# Designing an antibody against a DUF4911 domain-containing protein

How can one binder suit a surface that is both greasy and highly charged? This site on a DUF4911 domain-containing protein from a Clostridiales bacterium sets leucine, valine and phenylalanine beside a run of arginines and scattered acidic residues. Burying hydrocarbon is generally favourable, but burying a charge is costly unless a partner replaces the water around it.

Target sequence: MRSLEVLRRRTQLGDTDCTLVYFITVDDIADAATELRFESYGVGITICERDETAVVRCVTQSSLSVFELVRKLHDHTVTPVTVADVVYDWLACCEAAS

Starting antibody Fv: VH: QVQLQESGPGLVAPSQSLSITCTVSGFSLTSYAVNWVRQPPGKGLEWLGMIYLAGVTEYNSALKSRLSISKDNSKSQVFLKMNSLHTDDTARYYCARSRDSTIDYWGQGTTLTVSS VL: DIVLTQSPASLSASVGETVTITCRASGNVRKWLAWYQQKQGKSPQLLVYSASKLADGVPSRFSGSGSGTQYSLKINSLQPEDFGSYYCQHDYDPPFTFGGGTKLEIK

Predicted structure:
């Protein structure tokens, strides 16, 4: 698993000034049956001052979609505690379209 | 060991476009952000914008409609483009590295003169 | 956008004196403030980050302080090599604006 910072923002969580780092994760997937290799993208959030990180791996194979998702997480100030719920709600929206 | 070097056209006519290249060494563009800052002759520093590790950009609010920042990680190059140049855009243009939003290394700058 | 107002715009002082340069922000920057020194004809160099932390290699006669909207750079026992211009910059929220600068002349 590799990660790459996409965006960061400063905010106040309670009485504490925090820096939130929003990043993507990249997992290399190998299918033993077909020997195909591809990248799968996830998202993560770190609160730097608390050393608090949450990651939701392998959310999509679309780099475009994962960047859109990360921007939404950043714009709504999503935190590590809530990121999994927000991502799963996002996936439910995409799943309904198919 | 960390170095940033700007390269640009030097002299450009009004209404034309500027393109400046920042070539970096001693660090990766996937580990550090790069900022663009300009300084008119005898005046102060003006932040123009930046490009984050993954390629997201931020711009000076007053100049946003005229600016475009991009990069090529494999070539270790960052690009500044500015359209619709005015004589007021005459300045020394710097690229500068940051990690936690604070600039820690500056290039030597390149001078742009906008004149007819 | 947060506007940084530096004062004074210029000052003259003798070697050995202590000077203070101030930077006032139009909004709370929560100690996300840096100071840069620019010697004539050279690129700026980082002196202080996070309001009060000295960059590597910066002499201890430099110190930064402040919180909220009010920040200061203090230079104790001025040396001839300290002449030049000084700029504050916030890195709280983009755009990361600079102050107007302070020109320090050594008598």
């Amino acid at each position: 698993m590799r990660s790459l910072e996409v965006l960061r923002r400063r905010t106040q969580l309670g009485d504490t000034d925090c820096t939130l780092v929003y990043f993507i994760t990249v997992d290399d997937i190998a299918d033993a049956a077909t020997e195909l290799r591809f990248e799968s993208y996830g998202v993560g959030i770190t609160i730097c001052e608390r050393d608090e990180t949450a990651v939701v791996r392998c959310v999509t194979q679309s780099s475009l979609s994962v960047f859109e998702l990360v921007r939404k997480l950043h714009d709504h100030t999503v935190t590590p505690v809530t990121v999994a719920d927000v991502v799963y709600d996002w996936l439910a929206c995409c799943e309904a379209a198919s | 060991q960390v170095q940033l070097q700007e390269s640009g056209p030097g002299l450009v006519a009004p209404s034309q476009s500027l393109s400046i290249t920042c070539t970096v060494s001693g660090f990766s563009l996937t580990s550090y952000a790069v900022n663009w800052v300009r300084q008119p002759p005898g005046k102060g520093l003006e932040w123009l914008g930046m490009i984050y590790l993954a390629g997201v950009t931020e711009y000076n609010s007053a100049l946003k409609s005229r600016l475009s920042i991009s990069k090529d990680n494999s070539k270790s190059q960052v690009f500044l483009k500015m359209n619709s140049l005015h004589t007021d855009d005459t300045a020394r243009y710097y690229c500068a590295r940051s990690r936690d939003s604070t600039i820690d290394y500056w290039g030597q700058g390149t001078t742009l003169t906008v004149s007819s | 956008d947060i506007v940084l107002t530096q004062s004074p715009a210029s000052l003259s002082a003798s070697v050995g004196e202590t000077v203070t340069i101030t930077c006032r922000a139009s909004g709370n920057v929560r100690k996300w403030l840096a100071w840069y020194q620019q010697k004539q004809g050279k690129s700026p160099q980082l002196l202080v980050y996070s309001a009060s932390k000295l960059a590597d290699g910066v002499p201890s006669r430099f110190s930064g302080s402040g919180s909220g909207t009010q920040y200061s750079l203090k230079i104790n026992s001025l040396q001839p090599e300290d002449f030049g211009s000084y700029y504050c910059q916030h890195d709280y929220d983009p755009p990361f604006t600079f102050g107007g600068g302070t020109k320090l002349e050594i008598k």

All structures and binding outcomes here come from computation, and none has been measured. H: and L: mark the binder's heavy and light chains, numbered sequentially, and residues without a prefix belong to the target. Each mutant is compared with the baseline, the best design so far.

In the starting model, heavy-chain loop CDR-H2 lies along Leu4 to Leu7, while CDR-H3 reaches Arg8 and Arg10. The light chain meets Arg10, Gln12 and Asp17.

## Mutant 1

Problem: Summarise the predicted binding consequence of H:Ser101 to Trp with L:Tyr92 to Asp.

Solution: Greatly reduced binding is predicted, so the baseline stays. H:Ser101 only grazes Arg8 and Arg10, while L:Tyr92 rests against Arg10. The mutant cannot be placed reliably on the target, and this result alone cannot separate the swaps.

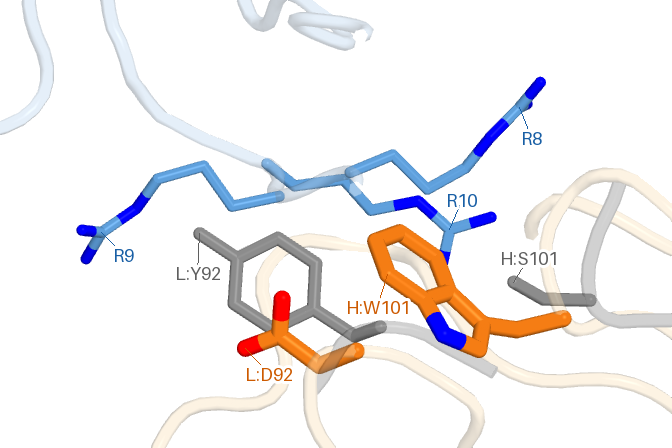
H:Ser101 to Trp and L:Tyr92 to Asp, with old side chains gray, new ones orange, and target Arg8, Arg9 and Arg10 blue. These views use one predicted model apiece and draw its polar contacts as dashes; the description keeps to bonds found in a majority of the models.

## Mutant 2

Problem: Would you expect L:Trp32 to Phe to bind more tightly or more loosely than the baseline?

Solution: More loosely, by prediction, and the swap is dropped. The indole of L:Trp32 lies against Arg10. A phenyl ring may suit that arginine less well, but there is no trustworthy pose to confirm it.

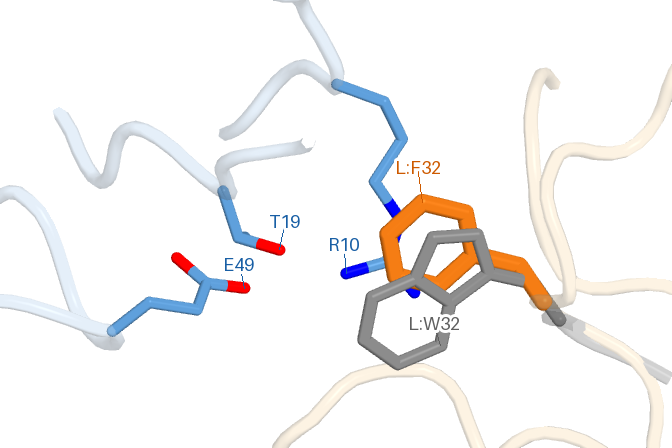
L:Trp32 to Phe beside target Arg10, Thr19 and Glu49.

## Mutant 3

Problem: Is L:Trp32 to Asp expected to enhance or reduce affinity?

Solution: It is expected to reduce affinity sharply, so tryptophan stays. An acid could in principle pair with Arg10, but it gives up the ring's packing and may be repelled by nearby Glu49. This is inference, since the mutant's placement is uncertain.

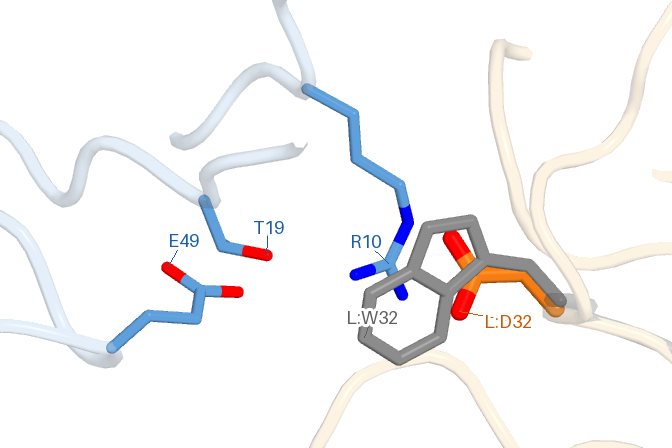
L:Trp32 to Asp, laid onto the earlier design's pose, with target Arg10, Thr19 and Glu49.

## Mutant 4

Problem: Predicted gain, loss or no change from H:Tyr52 to Phe, H:Ser101 to Asp and L:Asp91 to Glu?

Solution: Essentially no change is predicted, and the baseline stands. H:Phe52 sits against Leu7, whereas tyrosine only brushes Val6 and Arg8. H:Asp101 meets Arg8 and forms a salt bridge with Arg10, and L:Glu91 keeps the backbone hydrogen bond to Arg10. The added contacts bring no evident net benefit.

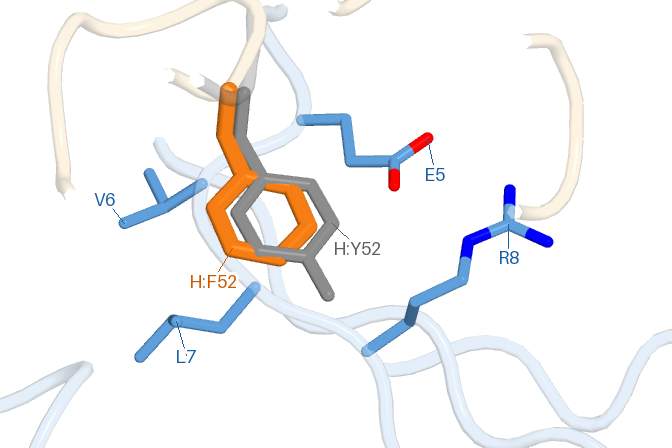
H:Tyr52 to Phe beside target Glu5, Val6, Leu7 and Arg8.

## Mutant 5

Problem: Can you tell whether H:Ser101 to Trp alone improves or worsens predicted binding?

Solution: It improves predicted binding and becomes the baseline. Where serine hardly reaches the target, tryptophan lies against Arg8, Arg9 and Arg10. Its broad, electron-rich ring plausibly suits arginine's long stem and flat, positive tip. Mutant 1 differs from this one only by L:Tyr92 to Asp, which implicates that swap in the earlier loss.

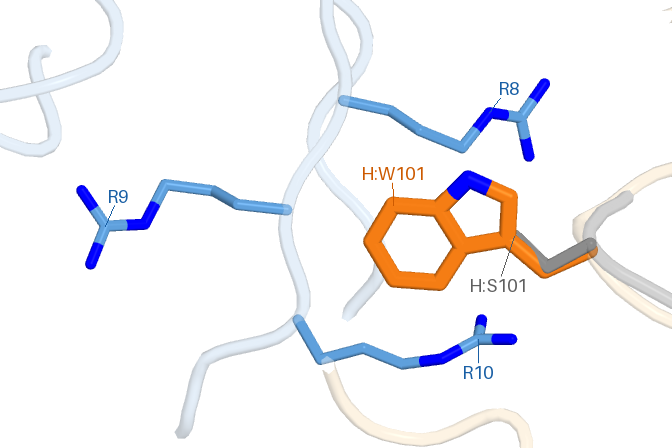
H:Ser101 to Trp beside target Arg8, Arg9 and Arg10.

## Mutant 6

Problem: Identify the impact of L:Arg30 to Lys on modelled binding strength.

Solution: Modelled strength decreases steeply, so arginine stays. L:Arg30 hydrogen-bonds to Gln12 and lies against Asp17, forming a salt bridge. The lysine mutant has no dependable pose. Charge alone appears insufficient, perhaps because arginine's branched tip can serve both partners at once.

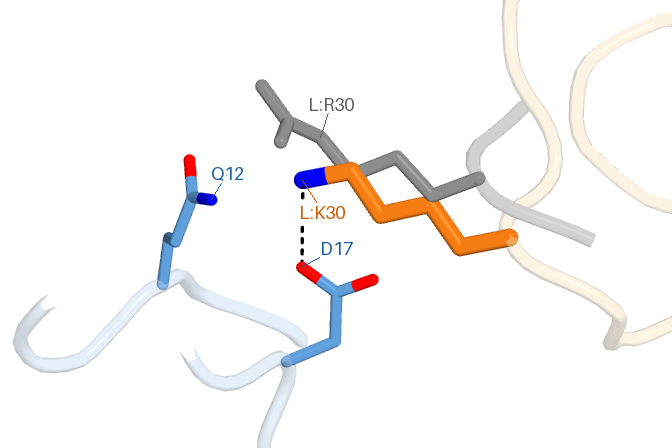
L:Arg30 to Lys with target Gln12 and Asp17.

## Mutant 7

Problem: Summarise the predicted effect of H:Leu53 to Pro, H:Ser98 to Asp and H:Asp104 to Asn.

Solution: Greatly enhanced binding is predicted, and all three swaps carry forward. Proline keeps leucine's contact with Glu5, while the other two positions have no lasting target contact before or after. Nearby, H:Thr30 now meets Leu4, and H:Tyr52 settles against Glu5 and Val6. Proline may stiffen CDR-H2 in a helpful shape, but the credit belongs to the set.

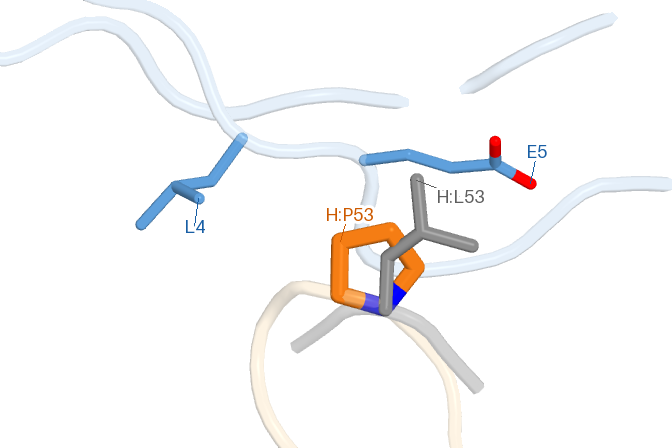
H:Leu53 to Pro beside target Leu4 and Glu5.

## Mutant 8

Problem: Would you expect tighter or looser binding from H:Tyr52 to Phe with H:Ala54 to Gly?

Solution: Much looser binding is predicted, and neither swap is kept. H:Phe52 holds Glu5 and Val6 but loses Leu7. Glycine preserves the backbone-to-backbone hydrogen bond with Glu5 but loses alanine's packing against Leu4, Val6 and Phe67. Thinner hydrophobic cover from the combined swaps may be responsible.

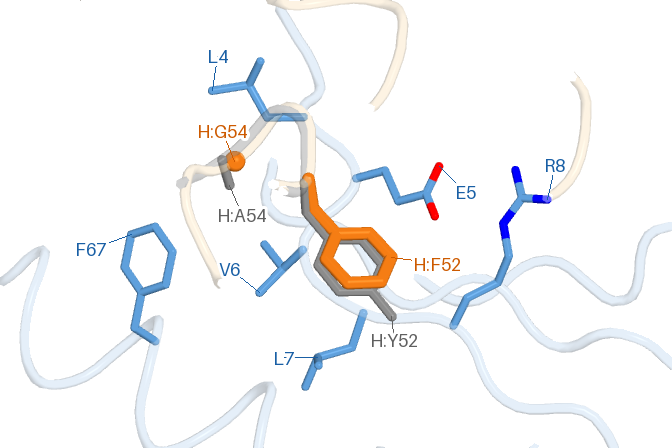
H:Tyr52 to Phe and H:Ala54 to Gly with target Leu4 through Arg8 and Phe67.

## Mutant 9

Problem: Are H:Thr30 to Tyr, H:Val56 to Ala and H:Asp100 to Ser together expected to enhance or reduce affinity?

Solution: They are expected to reduce it, so the baseline holds. H:Tyr30 still meets Leu4, but H:Ala56 gives up valine's packing against Leu7 and Phe67. H:Ser100 keeps the backbone hydrogen bond to Arg10, while the Arg8 salt bridge passes to H:Asp98. Lost hydrophobic contact is a plausible cause, though it is not isolated.

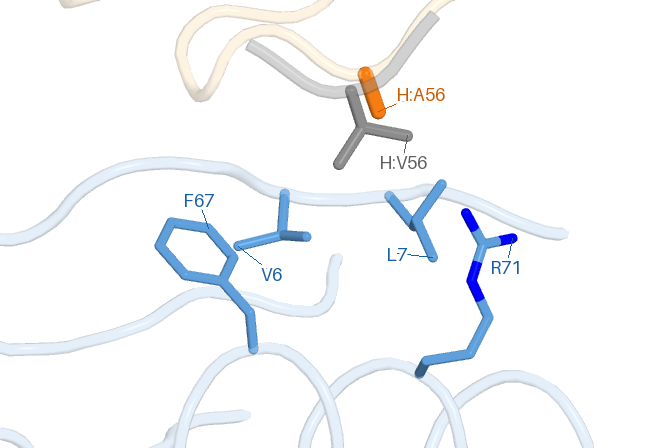
H:Val56 to Ala with target Val6, Leu7, Phe67 and Arg71.

## Mutant 10

Problem: Predicted gain, loss or no change from H:Tyr52 to Arg, L:Asp91 to Lys and L:Tyr92 to Phe?

Solution: A large predicted loss, and the set is discarded. In the baseline, H:Tyr52 covers Glu5 to Leu7, L:Asp91 makes a salt bridge and backbone hydrogen bond with Arg10, and L:Tyr92 flanks that arginine. No reliable arrangement emerges for the mutant, but the target's arginines may repel the new positive charges.

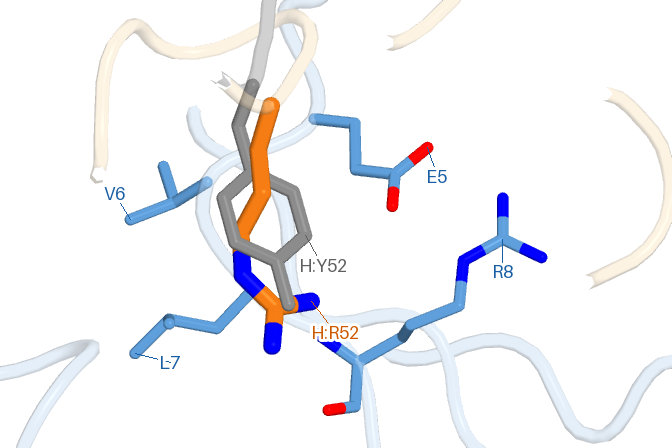
H:Tyr52 to Arg, laid onto the earlier design's pose, with target Glu5 through Arg8.

## Mutant 11

Problem: Can you tell whether H:Ile103 to Leu with L:Pro94 to Phe improves or worsens predicted binding?

Solution: The pair improves predicted binding and joins the baseline. Neither position touches the target steadily, before or after. Elsewhere, H:Tyr52 gains packing against Arg8 and a hydrogen bond to its backbone, L:Trp32 reaches Asp17, and H:Val56 leaves Phe67. The benefit seems indirect, perhaps through repositioned loops.

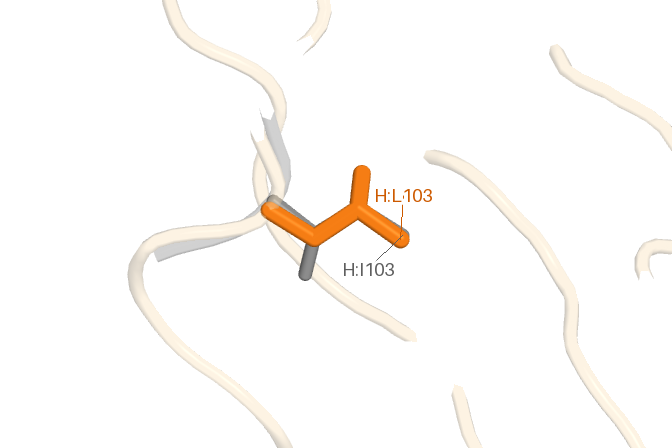
H:Ile103 to Leu, with no target residue near enough to draw.

## Mutant 12

Problem: Identify the impact of H:Pro53 to Ala with H:Asp100 to Tyr on computed binding strength.

Solution: Computed strength is about the same, so the baseline remains. Alanine only skims Glu5, where proline sits snugly. H:Tyr100 keeps the backbone hydrogen bond to Arg10 and trades the Arg8 salt bridge for contact with Val21 and Cys48. H:Asp98 takes over that bridge, while H:Tyr52 loses its hydrogen bond to Arg8. These changes may cancel.

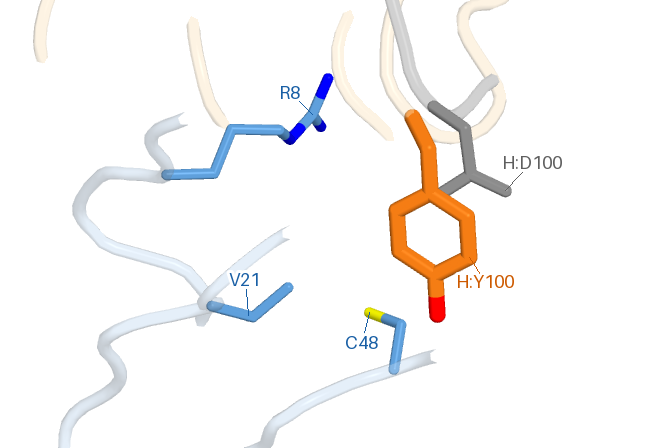
H:Asp100 to Tyr with target Arg8, Val21 and Cys48.

## Mutant 13

Problem: Summarise the predicted consequence of H:Val56 to Leu, L:Trp32 to Val and L:Asp91 to Tyr.

Solution: Severely reduced binding is predicted, and nothing carries forward. H:Leu56 adds Val6 to its Leu7 contact, while L:Val32 keeps Arg10 but loses Asp17. L:Tyr91 forfeits both the salt bridge and the hydrogen bond to Arg10. H:Asp100 also loses its bonds to Arg8 and Arg10, although H:Asp98 picks up Arg8. The disrupted polar network around Arg10 is a likely explanation.

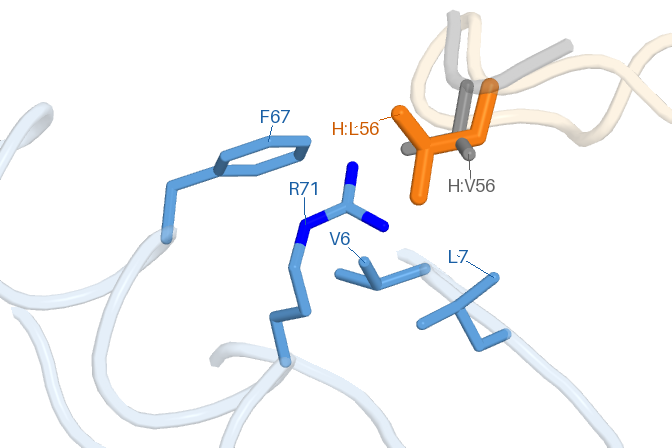
H:Val56 to Leu with target Val6, Leu7, Phe67 and Arg71.

## Mutant 14

Problem: Would you expect H:Ala33 to Ser with H:Thr102 to Ala to bind more tightly or more loosely?

Solution: More tightly, by prediction, making this the new baseline. Neither the old nor the new residues keep a steady hold on the target. H:Asp100 gains a salt bridge with Arg10, which may outweigh its new closeness to the similarly charged Glu49. The contacts do not show how either swap causes this shift.

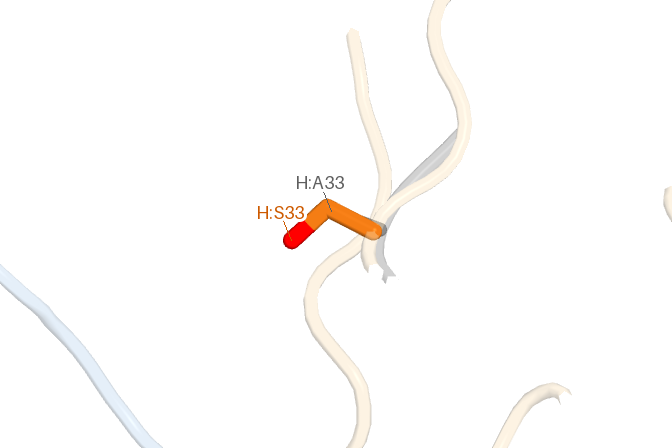
H:Ala33 to Ser, with no target residue within drawing range.

## Mutant 15

Problem: Is H:Tyr52 to Thr with L:Arg30 to Glu expected to enhance or reduce affinity?

Solution: It is expected to reduce affinity greatly, and both swaps are dropped. Tyrosine spans Glu5 to Arg8, whereas threonine engages only Val6, through packing and a hydrogen bond to its backbone. H:Val56 also loses Leu7. L:Glu30 scarcely reaches Gln12 and loses the salt bridge with Asp17, which probably repels it. Either swap could contribute.

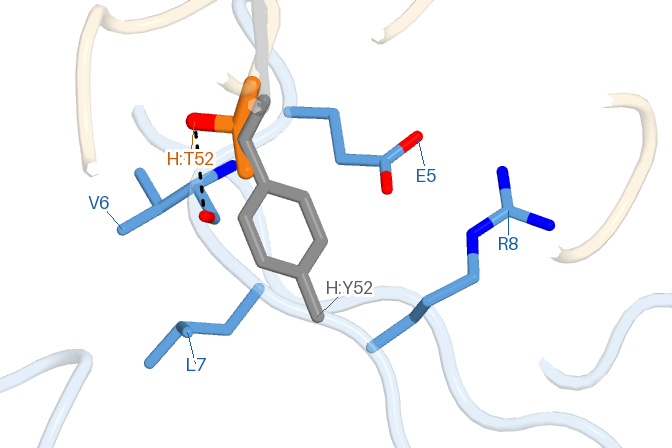
H:Tyr52 to Thr beside target Glu5, Val6, Leu7 and Arg8.

## Mutant 16

Problem: Predicted gain, loss or no change from H:Trp101 to Ile?

Solution: A predicted loss, so tryptophan stays. Its ring lies against Arg8 and Arg10, while isoleucine finds no steady contact. H:Asp100 also loses its bonds to Arg10, and new links, including a salt bridge from H:Glu58 to Arg71, apparently fail to compensate. Hydrophobicity alone seems insufficient here.

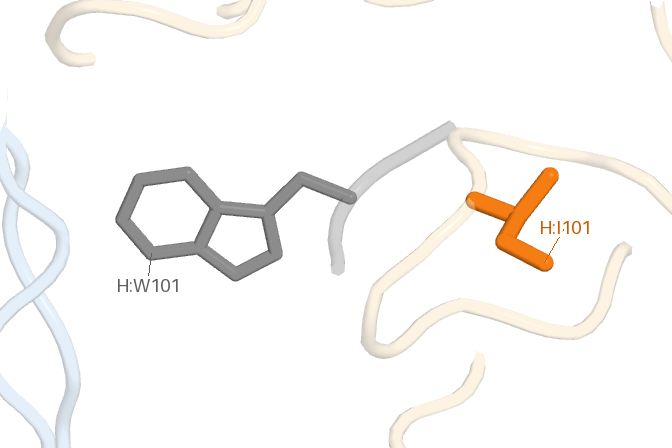
H:Trp101 to Ile, with the old binder laid onto the new pose and no target residue near enough to draw.

## Mutant 17

Problem: Can you tell whether H:Val56 to Ile with L:Tyr92 to Phe improves or worsens predicted binding?

Solution: Neither; the prediction looks neutral, and the baseline stays. Isoleucine keeps Leu7 and adds Val6, while phenylalanine rests against Arg10 as tyrosine does. This suggests that the ring of L:Tyr92 matters more than its hydroxyl.

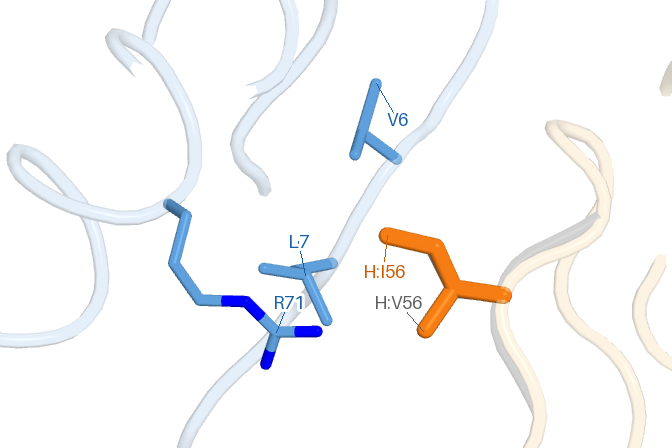
H:Val56 to Ile with target Val6, Leu7 and Arg71.

## Mutant 18

Problem: Identify the impact of H:Ala54 to Gly with L:Trp32 to Ser on modelled binding strength.

Solution: Modelled strength is essentially unaffected, and the baseline is retained. Glycine again keeps its backbone bond with Glu5 while losing Leu4, Val6 and Phe67. Serine loses tryptophan's contact with Asp17 and Cys18, but stays against Arg10 and adds a hydrogen bond to it. H:Asp100 is also no longer close to Glu49. These polar changes may offset the lost packing.

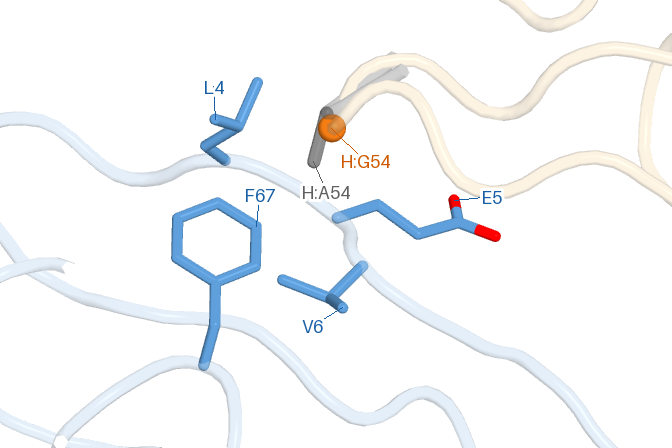
H:Ala54 to Gly with target Leu4, Glu5, Val6 and Phe67.

## The best design

Mutant 14 is the best overall, with a confidently modelled interface and far better predicted binding than the start. It carries H:Ala33 to Ser, H:Leu53 to Pro, H:Ser98 to Asp, H:Ser101 to Trp, H:Thr102 to Ala, H:Ile103 to Leu, H:Asp104 to Asn and L:Pro94 to Phe.

Final sequence: VH: QVQLQESGPGLVAPSQSLSITCTVSGFSLTSYSVNWVRQPPGKGLEWLGMIYPAGVTEYNSALKSRLSISKDNSKSQVFLKMNSLHTDDTARYYCARDRDWALNYWGQGTTLTVSS VL: DIVLTQSPASLSASVGETVTITCRASGNVRKWLAWYQQKQGKSPQLLVYSASKLADGVPSRFSGSGSGTQYSLKINSLQPEDFGSYYCQHDYDFPFTFGGGTKLEIK

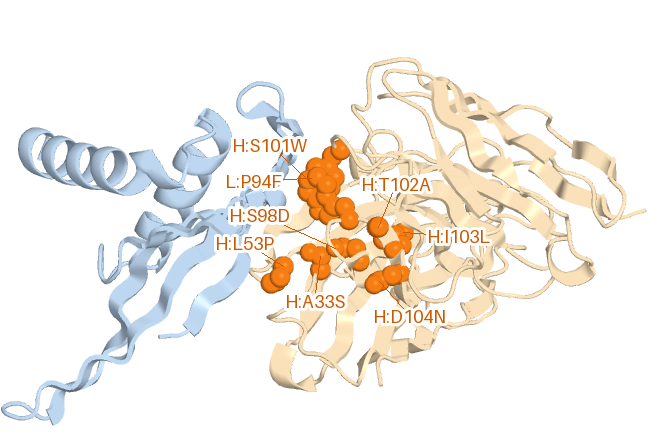
The whole final complex, with the target pale blue, the binder pale orange and side chains that differ from the start as orange spheres.

## What this target wants

Around Arg8 and Arg10, the predictions favour aromatic rings supported by acids: tryptophan at H:101, tyrosine or phenylalanine at L:92, and a carboxylate at L:91. H:Asp100 pairs with both arginines, although one mutant tolerates tyrosine there. At L:32, tryptophan outperforms phenylalanine and aspartate, yet a hydrogen-bonding serine is tolerated in combination. Facing Gln12 and Asp17, the preference is specifically for arginine at L:30.

Along Leu4 to Leu7, the predictions favour a close-fitting CDR-H2, with H:Tyr52, H:Pro53, a backbone hydrogen bond from H:Ala54, and valine or isoleucine at H:56. Positions without direct contact also deserve attention, since swaps there can improve predicted binding.

The predictions argue against lysine at L:30, isoleucine at H:101, and aspartate in place of the rings at L:32 or L:92. Less certainly, because the swaps come in groups, they also disfavour adding positive charge near the target's arginines, removing the acid at L:91, and trimming H:Tyr52 and H:Ala54 together.